# Editing a nanobody against holo-[acyl-carrier-protein] synthase

The target was a bacterial holo-[acyl-carrier-protein] synthase.

Target sequence: MIHGIGTDIVKISRIERSLQRTEGFAEKIFVSGEIEYCASKAYPAQHFAANFAMKEAFIKAFGISSAPGMRFHDFALRHYDDGRPFIELGGATKKLFDEKKLKTAHVSISHDTDYAVAFVVIEC

Starting nanobody, numbered sequentially rather than by an antibody scheme: QVQLQESGGGLVQAGGSLRLSCAASGHTSSIAIVGWFRQAPGKEREFVGAILLALDRTSYADSVKDRFTISRDNAKNTVYLEMNNLKPEDTAVYYCAAATENYAPGSFESDYAYWGQGTQVTVSS

Modelled complex:
């Protein structure tokens, strides 16, 4: 059964500007594993934008009126060895997820030169 | 050590527009999110919208979506709430609030540590 669906589209240039202009931006939004992954890519801003799009899509799928105390650091985009993405939950967000008896948050990512998009489905 | 001050409230006719300002002072570099809340007479304070300052990423309550816009001044510690097509049910005291953590989406009062005193908005029919 589906608890919720969320999608988000992120303009890559906005992420790139924030990475360049805002001291500590990456650390404020992303966990160290996400930063290491994105920084390893030929075009890091593209992957940072995809990670941010995932975070926004997850919030929408979870429901903004149901997430007191949810922080951006509570959930991270990770990758299996074959490159497929998955969402790792922690902190207050993991507790809320479990309290609501939710099963799995599925994610799909796509991007081109200008935009990154994420699609999240939370099953229950 | 963040202080917030709202301004720009007043009386406006239904269908009209108003812009509220939230000026921040003190340790403003620590602010991650600015939120707007409102409290109508006899009602609980409710979420209106928020902005993640690092990205100018906005979110809104369904009741004000497409009518209200949050923005900020490039050079200033000021966040704006532009309210268009105002309705009598928008009558409330409007509060701005600040959080130092990057809450997502920041739609709960409990996410915010610093609050302004509020500014009255009255929409006449």
């Amino acid at each position: 059964m589906i608890h919720g669906i969320g999608t988000d589209i992120v303009k890559i240039s906005r992420i790139e500007r924030s990475l360049q202009r805002t001291e500590g931006f990456a650390e404020k939004i992303f966990v160290s594993g996400e930063i290491e992954y994105c920084a390893s890519k030929a075009y890091p801003a593209q992957h940072f934008a995809a990670n941010f799009a995932m975070k926004e899509a997850f919030i929408k799928a979870f429901g903004i009126s149901s997430a007191p105390g949810m922080r951006f650091h509570d959930f991270a985009l990770r990758h299996y060895d074959d490159g497929r993405p998955f969402i790792e939950l922690g902190g207050a967000t993991k507790k809320l997820f479990d309290e609501k008896k939710l099963k799995t948050a599925h994610v799909s990512i796509s991007h081109d030169t200008d935009y990154a998009v994420a699609f999240v489905v939370i099953e229950c | 050590q963040v202080q917030l001050q709202e301004s720009g409230g007043g009386l406006v006719q239904a269908g009209g527009s108003l812009r509220l300002s939230c000026a921040a002072s003190g340790h403003t570099s620590s602010i991650a999110i600015v939120g707007w809340f409102r409290q109508a007479p006899g009602k609980e304070r409710e979420f209106v919208g928020a902005i993640l300052l690092a990205l100018d990423r906005t979110s809104y309550a369904d009741s004000v979506k497409d009518r209200f816009t949050i923005s900020r001044d490039n050079a200033k510690n000021t966040v704006y709430l532009e309210m268009n097509n105002l309705k009598p049910e928008d009558t409330a005291v409007y509060y701005c609030a600040a959080a130092t953590e990057n809450y997502a989406p920041g739609s709960f009062e409990s996410d915010y540590a610093y609050w302004g005193q509020g500014t009255q908005v009255t929409v006449s029919s």

All structures and binding outcomes here were computed predictions, and none was measured in an experiment.

## Candidate 1: A54V

In the starting design, the first baseline, Ala54 of the binder's CDR2 lay against target Phe25 and made a backbone hydrogen bond to target Ser18. The edit replaced it with the larger, branched valine.

With A54V, the binder's predicted hold on the target loosened. Valine kept both interactions and also reached target Thr22, so the contacts did not explain the decline. The baseline retained alanine.

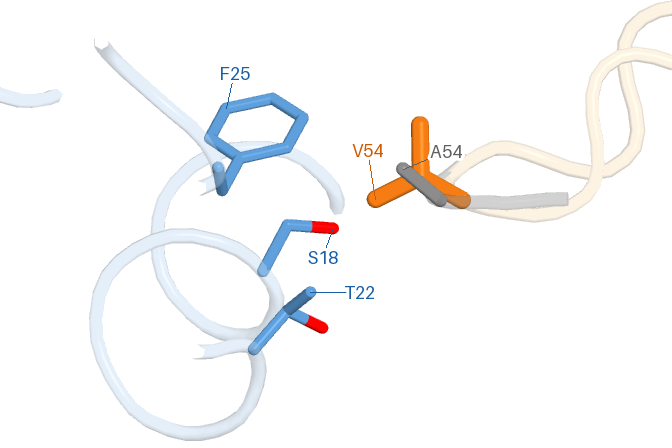
A54V is shown beside target Ser18, Thr22 and Phe25, with the old side chain in gray, the new one in orange and target residues in blue. These views use one predicted model apiece and draw its polar contacts as dashes; the text follows the consensus of the predictions, so the two can differ.

## Candidate 2: D56G

Binder Asp56, also in CDR2, only grazed target Arg14. Glycine removed its side chain altogether.

As for D56G, the binder ended up binding far worse in the prediction, and the model could not place it reliably. Aspartate may have offered a useful negative charge near the arginine, or glycine may have made the loop too flexible. The edit was dropped.

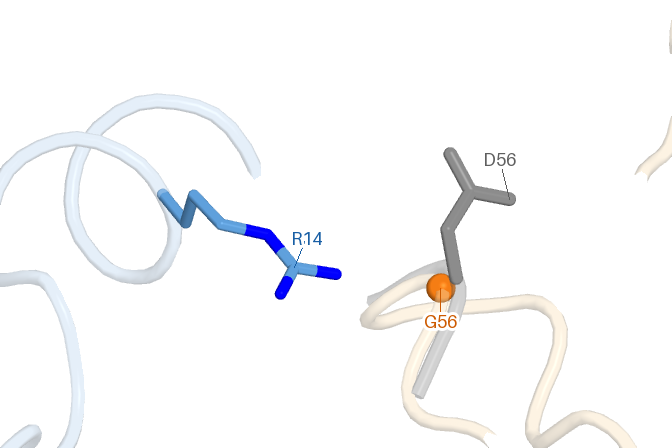
D56G is shown near target Arg14, laid onto the baseline pose.

## Candidate 3: S110E

Ser110 in the binder's CDR3 made marginal contact with Pro68, in a target loop. The change, S110E, introduced a longer side chain with a negative charge.

The predicted outcome for binding was a decline. No dependable binding arrangement emerged, and the serine's faint contact offered little explanation. The baseline stayed as it was.

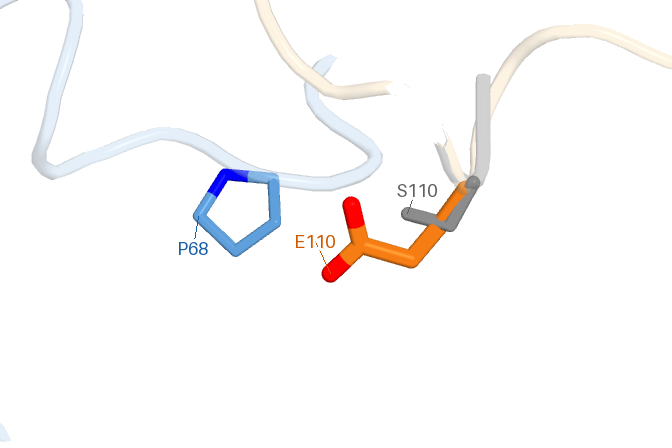
S110E is shown next to target Pro68.

## Candidate 4: N102D

Binder Asn102, in CDR3, brushed target Lys28 and Arg71. Aspartate kept its shape but exchanged the amide for a carboxylate.

Swapping in N102D left the nanobody a far weaker predicted binder, with its position on the target uncertain. A negative charge might have seemed well suited to those positive neighbours, but it also cost the side chain its ability to donate hydrogen bonds, which may have mattered more. Asparagine stayed.

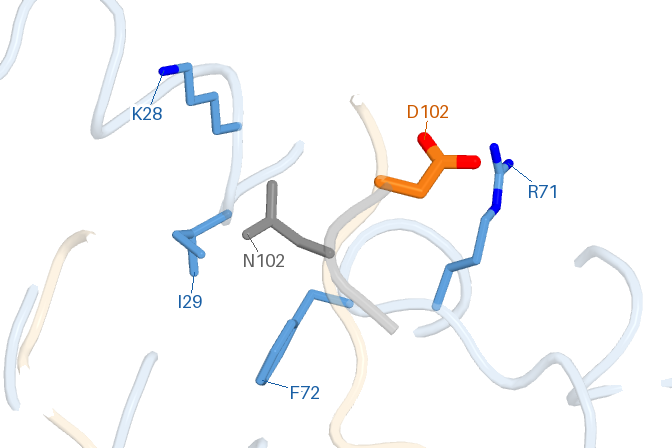
N102D is laid onto the baseline pose among target Lys28, Ile29, Arg71 and Phe72.

## Candidate 5: N102R

The same binder asparagine, at the fringe of target Lys28 and Arg71, was changed to the long, positive arginine.

When N102R was applied, predicted contact with the target weakened greatly, and no trustworthy pose was found. Repulsion or crowding could have contributed. Since both charges had fared badly, the position seemed to suit a compact, neutral residue, and the baseline kept one.

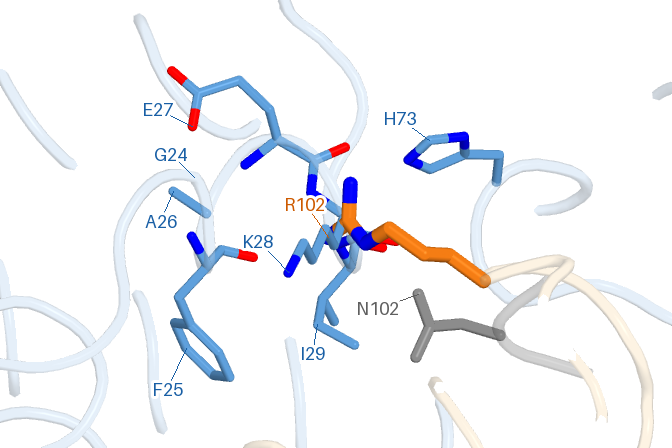
N102R is laid onto the baseline pose near target residues including Phe25, Lys28, Ile29 and His73.

## Candidate 6: F108K

Phe108 of the binder's CDR3 lay along the target loop formed by Ser65, Ser66, Ala67 and Pro68. The edit exchanged its ring for lysine.

With F108K, the modelled hold on the target loosened sharply, leaving the binder without a well-defined placement. A flexible, charged chain probably could not replace a broad, flat surface resting on this uncharged stretch. The edit was discarded.

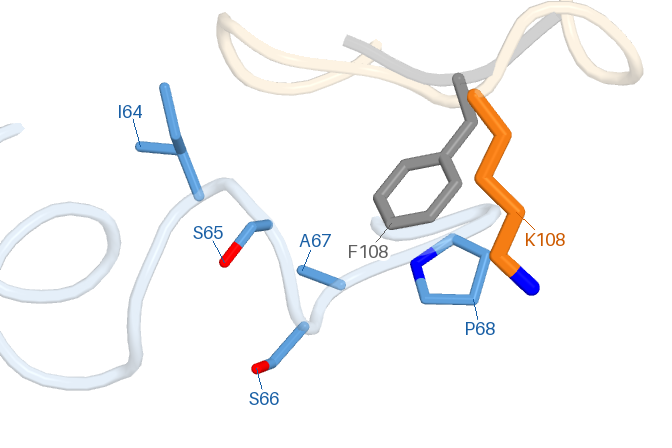
F108K is laid onto the baseline pose beside the target segment from Ile64 to Pro68.

## Candidate 7: R57V

Binder Arg57, in CDR2, formed a salt bridge with target Asp8 and lay against Phe52 and Glu56, although it also sat close to the target's positive Lys60. Valine was short and uncharged by comparison.

As for R57V, the binder ended up with far worse predicted binding and no reliable pose. Any relief from repulsion by Lys60 was apparently outweighed by losing the reach and charge that suited the target's acidic residues. Arginine remained.

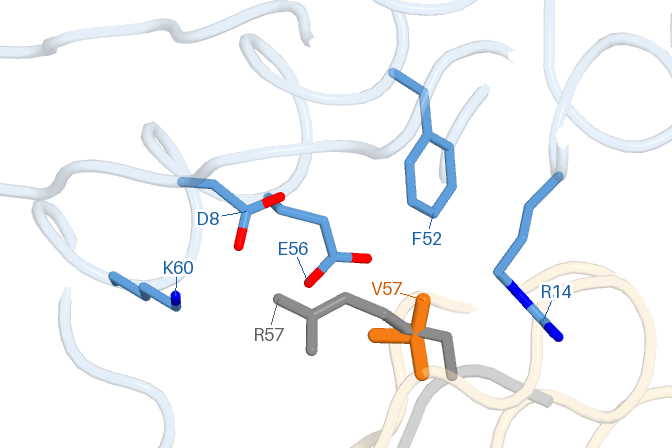
R57V is shown with target Asp8, Arg14, Phe52, Glu56 and Lys60.

## Candidate 8: A104K

Ala104 in the binder's CDR3 lightly touched target Ile59, Met70, Arg71 and Phe72. The change, A104K, put a long, positive side chain among them.

The computed outcome for binding was a steep decline, and the model did not settle on a credible complex. Lysine was probably too large for this mostly hydrophobic recess, and its charge would have been unwelcome near Arg71. The baseline was unchanged.

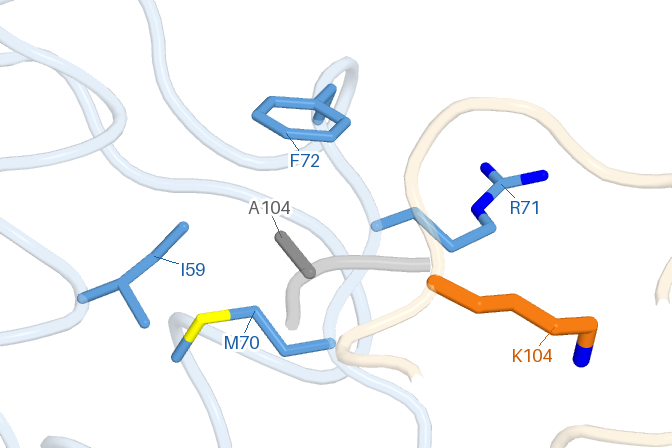
A104K is laid onto the baseline pose among target Ile59, Met70, Arg71 and Phe72.

## Candidate 9: P105S

Binder Pro105, in CDR3, rested against target Ile59, in a helix, and Ile64, in the following loop. Serine replaced its rigid ring with a small polar side chain.

Swapping in P105S left the nanobody a far stronger predicted binder, and its pose shifted. Serine touched Ile64 but not Ile59. In CDR2, Leu55 gained contact with target Ile29 and Phe72, while Leu52 lost target Phe52, and Ala54 lost both Phe25 and its hydrogen bond to Ser18.

Proline restricts the backbone, so removing it may have let CDR3 relax and the whole binder seat itself differently, with Leu55 deeper among hydrophobic residues. This candidate became the baseline.

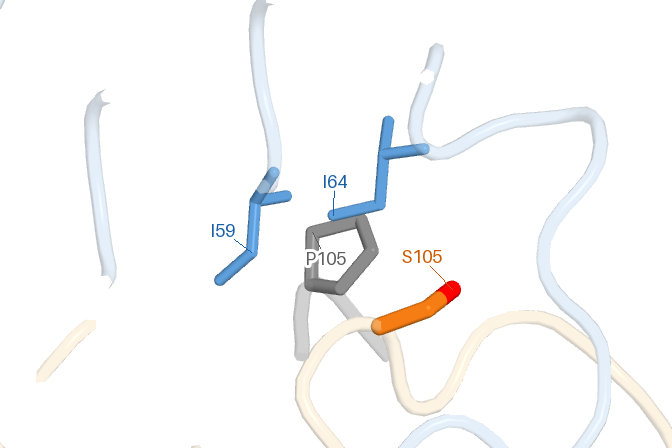
P105S is shown beside target Ile59 and Ile64.

## Candidate 10: S105L

The binder's new Ser105 contacted target Ile64. Leucine offered a larger, hydrophobic side chain in its place.

When S105L was applied, modelled contact with the target weakened. Yet leucine reached both Ile59 and Ile64, binder Asn102 gained a hydrogen bond to the backbone of target Lys28, and binder Ala104 met target Phe72. These gains did not account for the result, though the extra bulk may have strained the fit. Serine was kept.

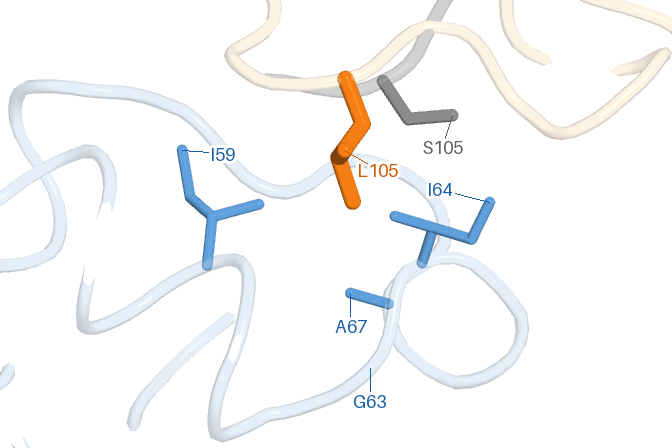
S105L is shown with target Ile59, Gly63, Ile64 and Ala67.

## Candidate 11: S110E

Binder Ser110 still only skimmed target Pro68. Glutamate was tried again, this time on the baseline carrying P105S.

With S110E, the predicted hold on the target tightened. Glutamate now lay properly against Pro68, probably using the hydrocarbon part of its longer side chain. The same edit had hurt the starting design, which suggested that its value depended on the pose brought about by P105S. The new baseline carried P105S/S110E.

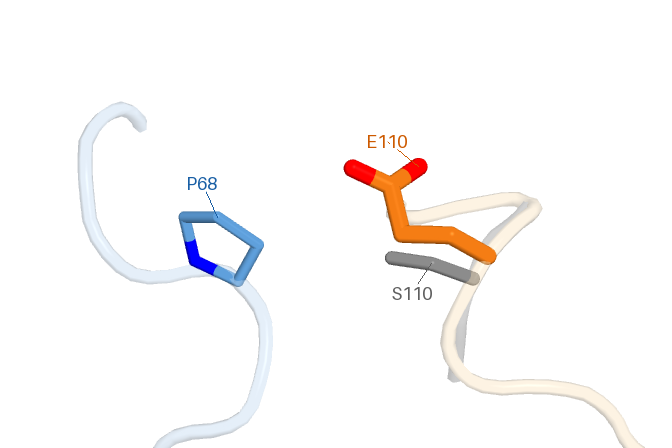
S110E is shown alongside target Pro68.

## Candidate 12: Y103A

Tyr103 in the binder's CDR3 lay against Gly69 and Arg71 of the target loop. Alanine cut it back to a methyl group.

As for Y103A, the binder ended up binding far worse by prediction, and its placement became unreliable. An aromatic ring can lie close over glycine and against the flat, charged end of arginine, and alanine presumably covered neither. Tyrosine was retained.

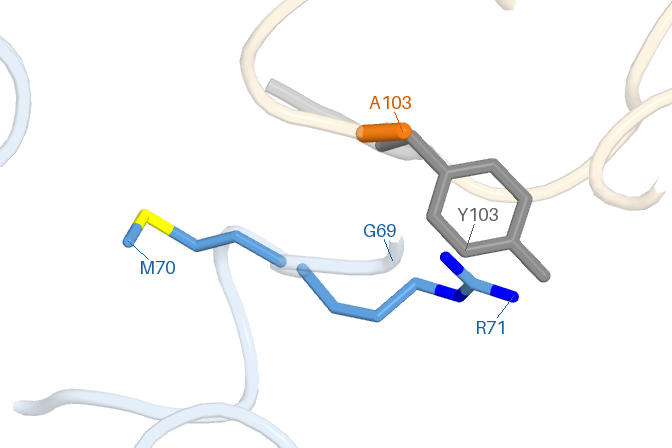
Y103A is shown with target Gly69, Met70 and Arg71.

## Candidate 13: E110R

Binder Glu110 leaned on target Pro68. The change, E110R, reversed the charge while keeping a long side chain.

The predicted outcome for binding was essentially no change. Arginine made contact with Pro68 as glutamate had. In this pose, therefore, reach seemed to matter more than the sign of the charge, as would be expected against a nonpolar proline ring. The baseline kept glutamate.

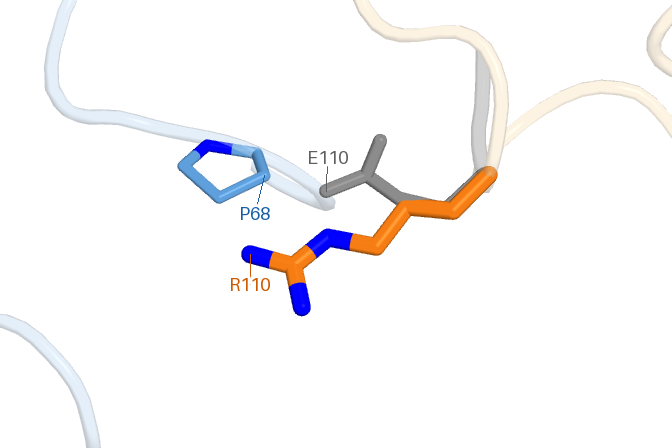
E110R is shown next to target Pro68.

## Candidate 14: D111N

Asp111 of the binder's CDR3 formed a hydrogen bond with the backbone of target Gly69. Asparagine had nearly the same shape but no charge.

Swapping in D111N left the nanobody about as good a predicted binder as before. The bond to Gly69 survived, suggesting that a suitably placed polar group was enough and the negative charge was dispensable. Aspartate stayed in the baseline.

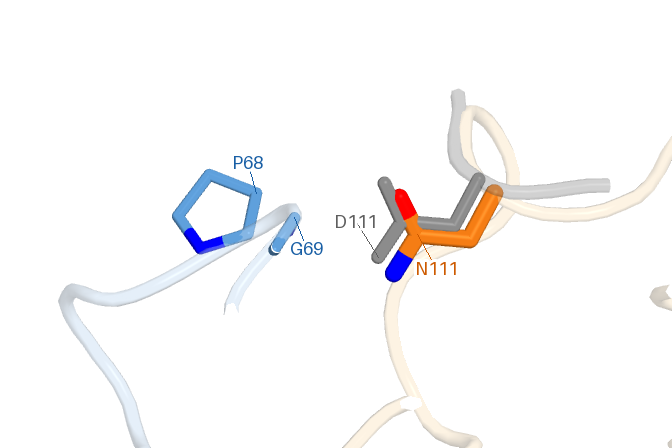
D111N is shown beside target Pro68 and Gly69.

## Candidate 15: F108M

In the current baseline, binder Phe108 covered target Ser65, Ala67 and Pro68. Methionine kept the position hydrophobic but had no ring.

When F108M was applied, predicted contact with the target weakened greatly, and the model lost a dependable pose. Together with the lysine result, this suggested that hydrophobicity alone was insufficient and that the ring's flat, rigid shape mattered. The edit was not adopted.

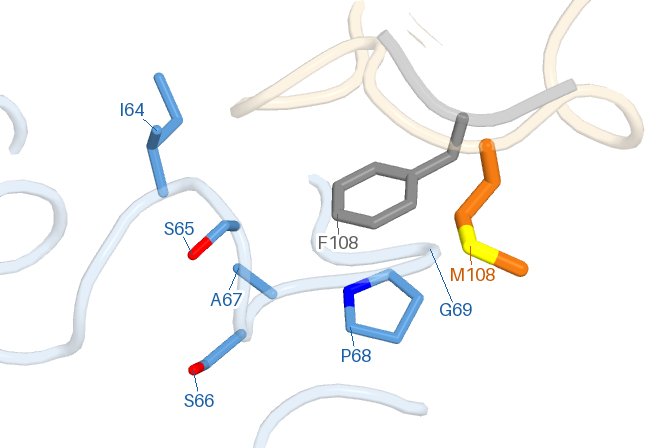
F108M is shown along the target loop from Ile64 to Gly69.

## Candidate 16: S105D

Binder Ser105, which sat against target Ile64, was changed to the somewhat larger, negative aspartate.

With S105D, the computed hold on the target loosened. Aspartate still touched Ile64, but a carboxylate is costly to shield from water beside a hydrophobic side chain. Considered with proline and leucine, it suggested a preference for something small and uncharged that left the backbone free. Serine remained.

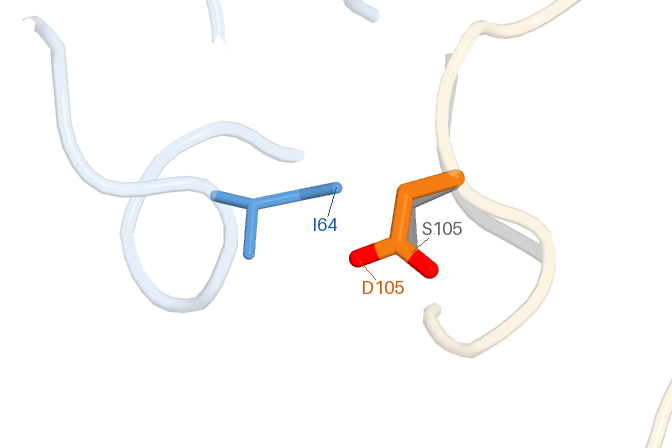
S105D is shown beside target Ile64.

## Candidate 17: F108N

Binder Phe108, spanning target Ser65, Ala67 and Pro68, was replaced by the smaller, polar asparagine.

As for F108N, the binder ended up with far worse predicted binding. Asparagine reached only Pro68, and a new contact between binder Leu52 and target Phe72 did not compensate. Like the other replacements here, it probably lacked the ring's broad surface. The baseline kept phenylalanine.

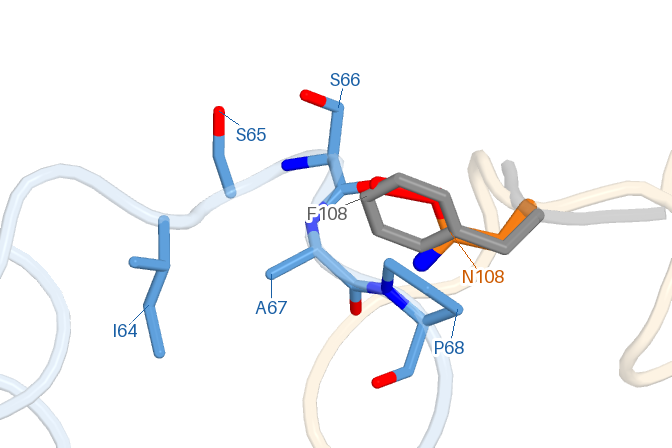
F108N is shown along the target loop from Ile64 to Pro68.

## What this target wants from a binder

The best design was candidate 11, carrying P105S/S110E. It had a confidently modelled interface and was predicted to bind far better than the start.

Final sequence: QVQLQESGGGLVQAGGSLRLSCAASGHTSSIAIVGWFRQAPGKEREFVGAILLALDRTSYADSVKDRFTISRDNAKNTVYLEMNNLKPEDTAVYYCAAATENYASGSFEEDYAYWGQGTQVTVSS

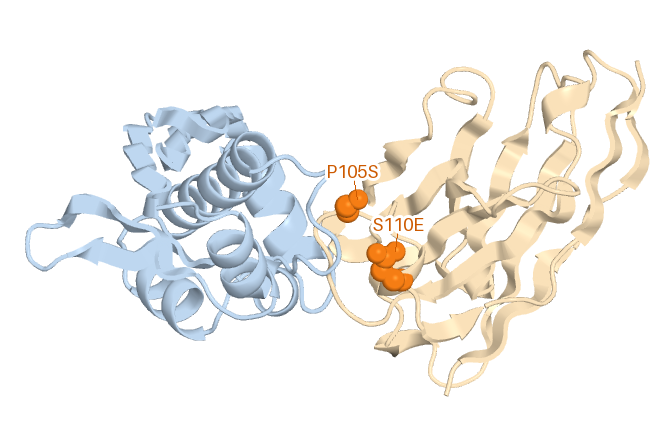
The whole final complex is shown with the target in pale blue, the binder in pale orange and the side chains that differ from the start as orange spheres.

In the final model, the binder's CDR2 faced the target's helices. Leu55, never itself edited, sat among target Phe25, Ile29, Phe52 and Phe72. Binder Ala54 touched target Lys28, and Arg57 now formed its salt bridge with target Glu56. The predictions favored keeping alanine at 54, aspartate at 56 and a long, positive side chain at 57, although these were tested only in the starting pose.

CDR3 followed the target loop from Ile64 to Arg71. Binder Glu101 formed a salt bridge with Arg71, while Asn102 and Ala104 made backbone-to-backbone hydrogen bonds with target Phe72 and Met70, respectively. The predictions favored aromatic rings at binder positions 103 and 108, a compact, neutral residue at 102, and small, uncharged ones at 104 and 105. With serine at 105, they favored a long side chain of either charge at 110, against target Pro68, and accepted aspartate or asparagine at 111, bonded to target Gly69.

The changes to avoid, according to the predictions, were removing either ring, stripping Asp56 or Arg57 of its charged side chain, adding charge at 102, 104 or 105, and placing proline or a bulky residue at 105.